Changes to a minibinder against a Synechococcus HPt protein

The target is an HPt domain-containing protein from Synechococcus sp. RSCCF101.

Target sequence: MLDPAIWQELRSLFEGDEAGLADLVRTFADDSQRTLDRLADPGLPAERWRAGLHRLRSASAGIGAAALSALCADLEAGEPPGPDCPGPLLERLRREREAALRALGGATGDPSETQETDPG

Starting minibinder: QDFAEEFSRLLSEAERNRGDSEVLREILERIERILSSEPEEDDEAGYRYLKILYDRVRRILEALQ

Computed backbone of the complex, before any changes:
């Protein structure tokens, strides 16, 4: 679910500029994917783990992906995973990212983010 | 440097001040200063967020004039 206040602010600023809004959403999708790939690195130092979460938290907050931002904040405040155990945390982050992208695709009407079947 | 946080702050300021050409110009100058340096590898996405915002604010400012 997108934060309605944040999303309204974005849509208002980008009124009449659907290409710019789509570019913003695409940038978030690329950035968040790259960040999650880095967090999956088995030897990632704790400092780099926290920095990646902070980046994802901030980007998510800015685009209105409140659930993902809150998850990043919780994980950032907690203990980094041991070198052998990031998997469950990463899986939850990936699911929240996908939920955020699905919501963003629906809000922008971008067909690459959401497949809509035409019922006729 | 948290470029996504800067993006969010400047976006909110631009929306609150859509009709104020002086504030919008200051926002553009702030972004230009940030983007004047070549980004480090980890900062490339932050620069993209700010570039998108820059282009949008510039068009809003042009429409006021």
């Amino acid at each position: 679910m997108l934060d309605p206040a944040i999303w309204q602010e974005l849509r208002s600023l980008f009124e009449g500029d659907e290409a710019g809004l789509a570019d913003l959403v695409r940038t978030f999708a690329d950035d968040s994917q790259r960040t999650l790939d880095r967090l999956a690195d088995p030897g990632l130092p704790a400092e780099r783990w926290r920095a990646g979460l902070h980046r994802l938290r901030s980007a998510s907050a800015g685009i209105g992906a409140a659930a993902l931002s809150a998850l990043c904040a919780d994980l950032e405040a907690g203990e980094p995973p041991g070198p052998d155990c990031p998997g469950p945390l990463l899986e939850r982050l990936r699911r929240e990212r996908e939920a955020a992208l699905r919501a963003l695709g629906g809000a922008t009407g971008d067909p690459s983010e959401t497949q809509e079947t035409d019922p006729g | 440097q948290d470029f996504a946080e800067e993006f969010s702050r400047l976006l909110s300021e631009a929306e609150r001040n859509r009709g104020d050409s002086e504030v919008l110009r200051e926002i553009l100058e702030r972004i230009e200063r940030i983007l004047s340096s070549e980004p480090e590898e980890d900062d490339e996405a932050g620069y993209r967020y700010l570039k998108i915002l820059y282009d949008r604010v510039r068009r809003i400012l042009e429409a006021l004039q």

All structures and binding outcomes here are computed predictions, and none was measured.

The first round is Arg18→Ile, in a binder loop where the arginine hydrogen-bonds to the backbone of target Ser12 and Leu13. With this change, the predicted association seems to hold. Isoleucine rests against Leu13, perhaps offsetting the lost bonds. Only improvements are carried forward, so the starting design remains the baseline.

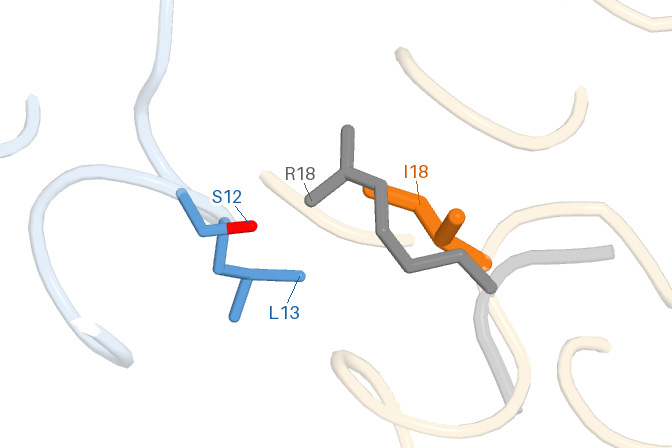
Arg18→Ile, with the old side chain gray, the new one orange, and target Ser12 and Leu13 blue. These views use one predicted model apiece and draw its polar contacts as dashes; some don't hold up in repeat predictions, and the text doesn't count them.

In binder helix 3, Arg56→Lys replaces a residue that lies against target Leu13 and Phe14, pairs with Asp17, and hydrogen-bonds to the backbone of Leu13 and Glu15. Introduce lysine and you get a decline in predicted binding. The packing and salt bridge survive but the backbone bonds go, suggesting that charge alone cannot replace arginine's spread of hydrogen-bond donors.

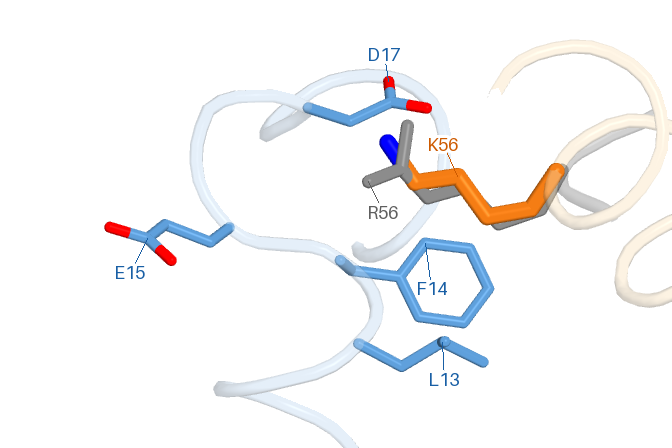
Arg56→Lys beside target Leu13, Phe14, Glu15 and Asp17.

Arg56→Tyr offers that same target patch an aromatic ring. Under this change, the modeled interface becomes much weaker. No reliable pose emerges, so there are no contacts to interpret.

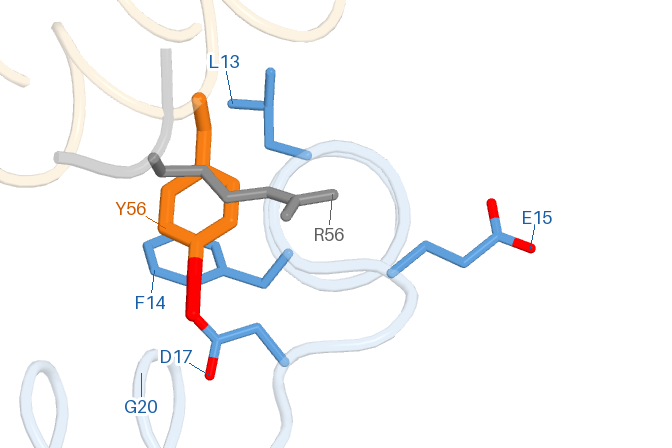
Arg56→Tyr with target Leu13, Phe14, Glu15, Asp17 and Gly20.

Ser8→Arg lengthens a helix 1 residue that just grazes target Gly62. When it is modeled, the complex is essentially unaffected. Arginine leans on Gly62 but finds no partner for its charge.

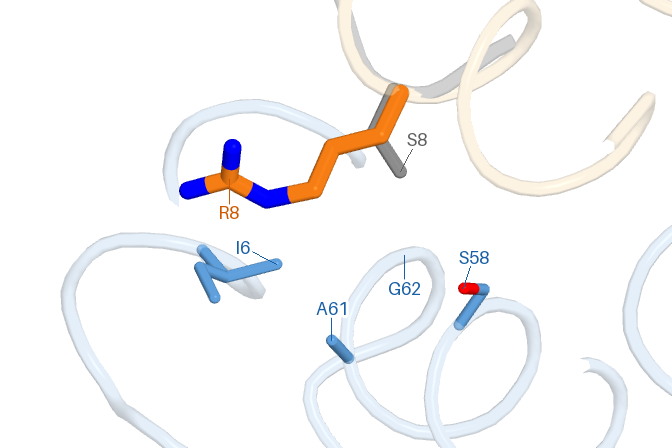
Ser8→Arg near target Ser58, Ala61 and Gly62.

Leu11→Asp alters a helix 1 residue nestled against target Glu9, Leu10 and Leu13. With aspartate, the predicted association deteriorates sharply. The binder adopts a different pose, its Asp11 hydrogen-bonding to target Ser58. A carboxylate is probably unwelcome on a greasy patch with an acidic neighbor.

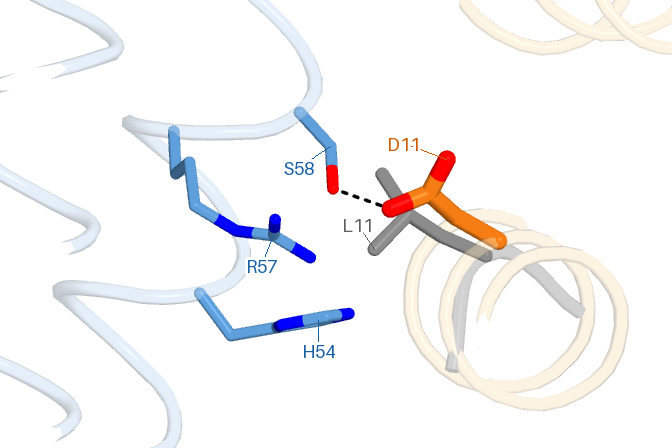
Leu11→Asp near target His54, Arg57 and Ser58, with the old binder overlaid on the new pose.

Asp42→His falls in a binder loop, where the aspartate forms a salt bridge with target Arg38 and touches Arg55. Introduce histidine and predicted binding declines. It stays against Arg55 and hydrogen-bonds to it through the main chain, but the salt bridge is gone. This basic patch seems to prefer an acid.

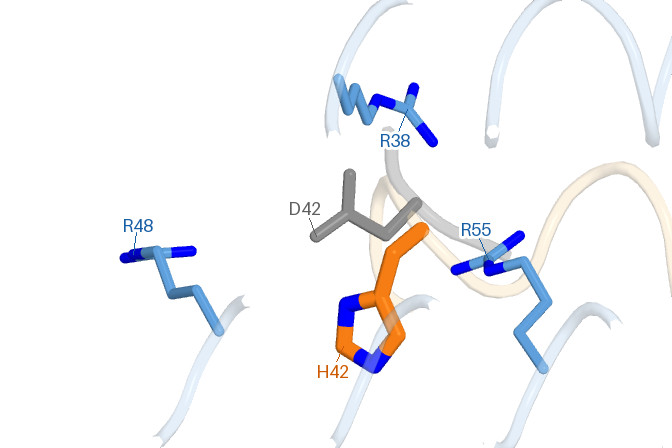
Asp42→His among target Arg38, Arg48 and Arg55.

Near the binder's N-terminus, Asp2→Gln replaces a hydrogen-bond partner of target His54 and Ser58. Under this change, the interface is expected to weaken. Glutamine makes no lasting contact, so aspartate's shorter reach or its charge probably matters.

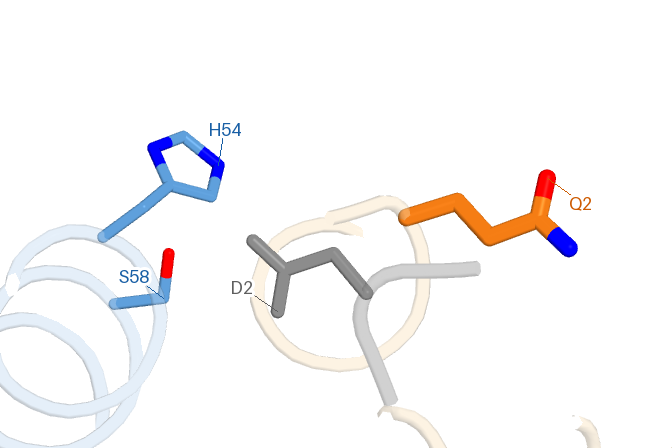
Asp2→Gln beside target His54 and Ser58.

Ser8→Gly removes the side chain that brushes target Gly62. When it is modeled, the complex is about as stable as before. Glycine also only skims Gly62, consistent with a peripheral position.

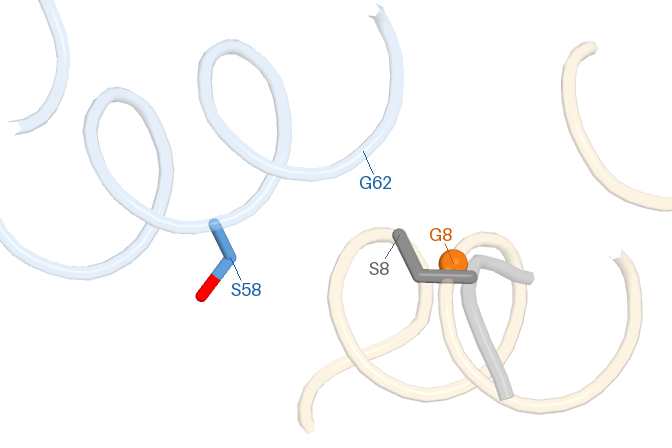
Ser8→Gly near target Ser58 and Gly62.

Ala45→His enlarges a helix 3 residue resting on target Asp31. With histidine, the computed association seems to hold. The ring also reaches target Asp30, while small contacts elsewhere lapse, apparently for no net gain.

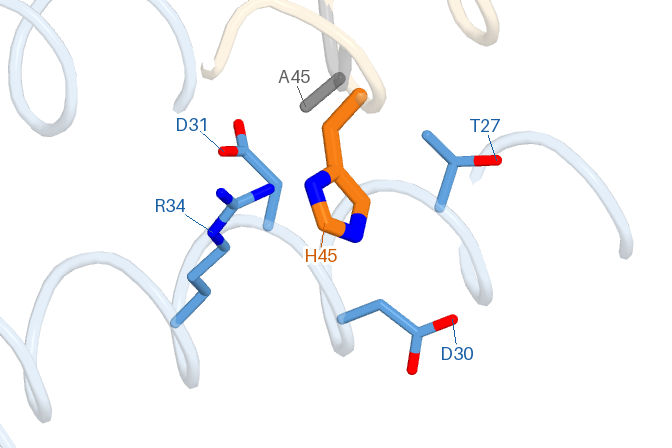
Ala45→His with target Thr27, Asp30, Asp31 and Arg34.

Arg56→Met returns to the arginine that engages target Asp17 and the nearby backbone. Introduce methionine and you get a steep decline in predicted binding. It still lies against target Leu13, Phe14 and Asp17, but makes neither the backbone bonds nor the salt bridge. Since lysine costs less, both charge and hydrogen bonding probably contribute.

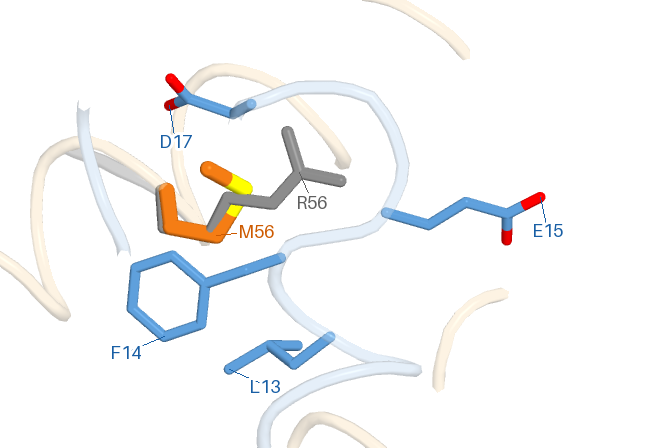
Arg56→Met beside target Leu13, Phe14, Glu15 and Asp17.

A turn along helix 3, Arg59→His replaces another salt-bridge partner of target Asp17. Under this change, the modeled interface is neither clearly stronger nor weaker. Histidine has no persistent contact, so this bridge looks dispensable, perhaps because binder Arg56 already pairs with that aspartate.

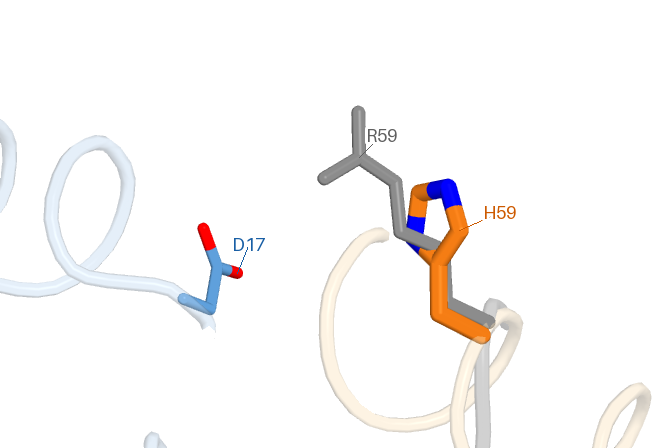
Arg59→His near target Asp17.

Glu5→Gln neutralizes a helix 1 residue in glancing contact with target Ser58. When it is modeled, the complex is little affected. Glutamine does not settle on the target, and there was probably little to lose.

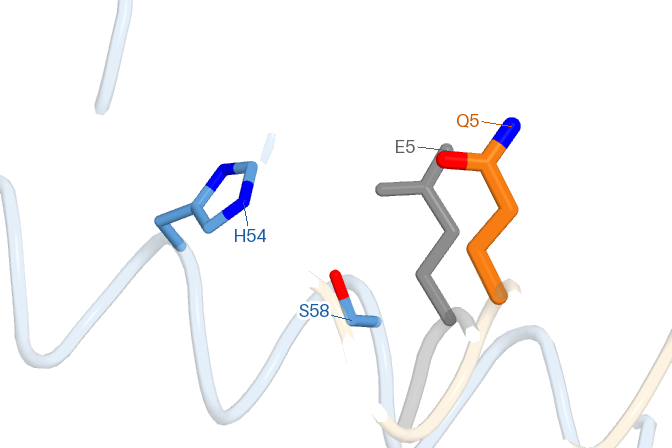
Glu5→Gln near target His54 and Ser58.

Next door, Ala4→His replaces a methyl group lying against target Ser58 and Ala59. With histidine, the predicted association improves, and this becomes the baseline. His4 hydrogen-bonds to target Ser58 in place of binder Asp2. Elsewhere, binder Phe7 reaches target Gly62, and binder Glu44 pairs with target Arg55 while approaching the like-charged Asp31. The gain may owe as much to this resettling as to the histidine's own bond.

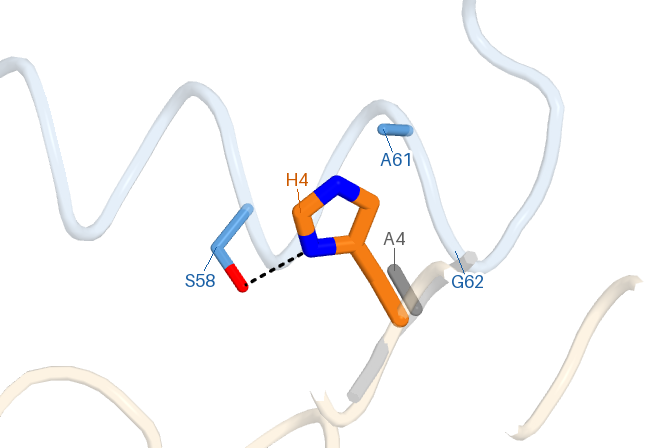
Ala4→His near target Ser58, Ala61 and Gly62, with the old binder overlaid on the new pose.

Tyr49→Phe removes a hydroxyl in helix 3. In this baseline the tyrosine touches target Leu24, Thr27, Ala59, Gly62 and Ile63, and hydrogen-bonds to the Ala59 backbone. Introduce phenylalanine and you get no real shift in predicted binding, so tyrosine stays. The new ring sits against target Leu24, Thr27 and Phe28, while binder Asp2 regains its bonds to target His54 and Ser58, possibly compensating for the hydroxyl.

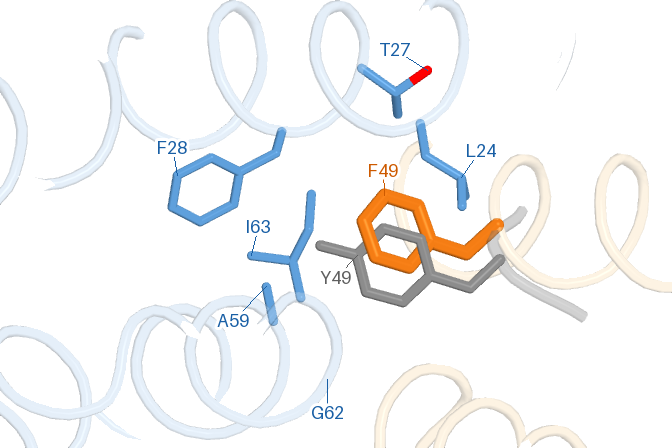
Tyr49→Phe among target Leu24, Thr27, Phe28, Ala59, Gly62 and Ile63.

Gly46→Asn adds a side chain at a helix 3 position with no stable target contact. Under this change, the predicted interface becomes stronger, and Asn46 joins His4 in the baseline. The amide hydrogen-bonds to target Arg55, while binder His4 trades its bond to target Ser58 for one to Asp31 and leans on Arg55. Binder Asp2 also bonds to target His54 again. A better-connected polar network is the likely benefit.

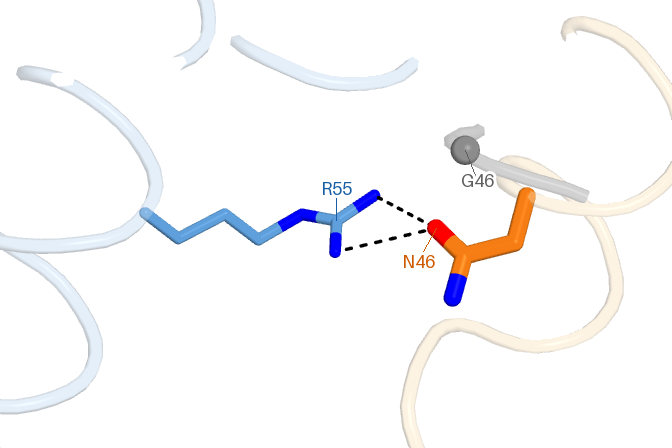
Gly46→Asn beside target Arg55, with the old binder overlaid on the new pose.

Tyr49→Phe now comes up on this baseline, where the tyrosine lies against target Leu24, Thr27 and Phe28 and hydrogen-bonds to Asp31. When it is modeled, the complex is greatly destabilized. Phenylalanine keeps much of the packing but cannot bond to Asp31. Binder His4 also loses its hold on target Asp31 and Arg55, and binder Asn46 its bond to Arg55. The hydroxyl now appears to support the whole network, so a change tolerated in one background can be costly in another.

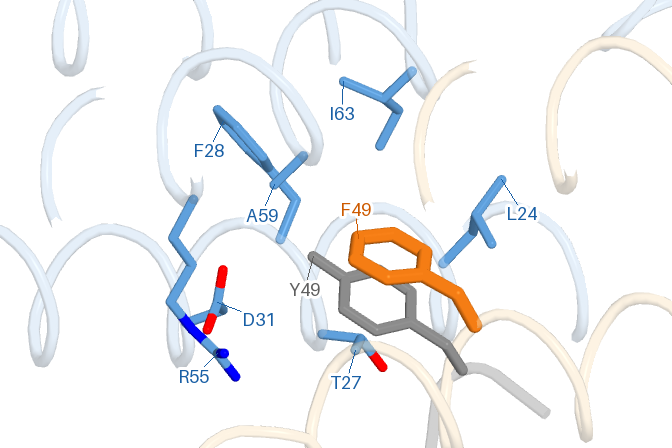
Tyr49→Phe among target Leu24, Thr27, Phe28, Asp31, Arg55 and Ala59.

Glu15→Ser shortens a helix 1 residue that touches target Glu9 and hydrogen-bonds to Ser12 and the Leu13 backbone. With serine, the predicted association seems to hold, and the baseline stays. Serine still touches Glu9 and Leu13 but makes no hydrogen bonds to them or to Ser12. The lost bonds may be worth little in competition with water.

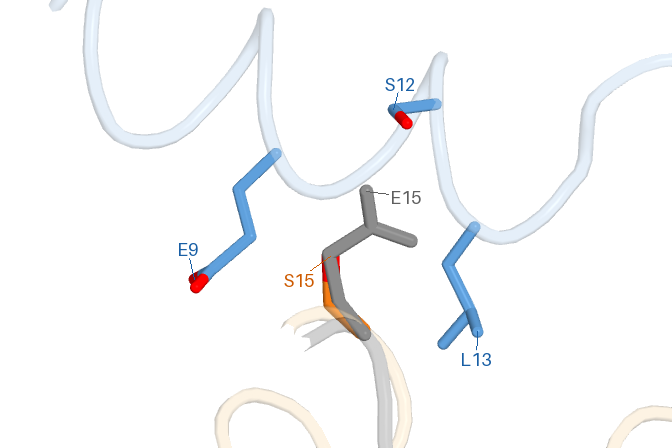
Binder Glu15→Ser beside target Glu9, Ser12 and Leu13.

The best design is Ala4→His + Gly46→Asn, which has a confidently modeled interface and is predicted to bind better than the start.

Final sequence: QDFHEEFSRLLSEAERNRGDSEVLREILERIERILSSEPEEDDEANYRYLKILYDRVRRILEALQ

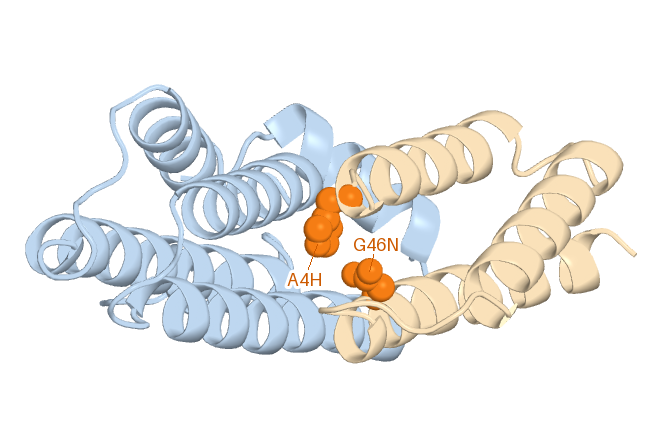
The final complex, with the target pale blue, the binder pale orange, and the changed side chains His4 and Asn46 as orange spheres.

The predictions favor a binder that grips the region around target Leu13 with a hydrophobic residue, leucine here, at binder position 11 and an arginine at 56 that can bond to the target backbone. Around target Asp31 and Arg55 they favor a polar network of binder His4, Asn46 and Tyr49, with the tyrosine ring against target Leu24, Thr27 and Phe28. They also favor aspartates at binder positions 2 and 42, facing target His54 and Arg38 respectively.

Binder positions 5, 8, 15, 18, 45 and 59 tolerate the changes tried without a predicted gain. The things to avoid, on these models, are an acid at 11, replacing Arg56 even with lysine, neutralizing Asp2 or Asp42, and removing the Tyr49 hydroxyl once His4 and Asn46 are both in place.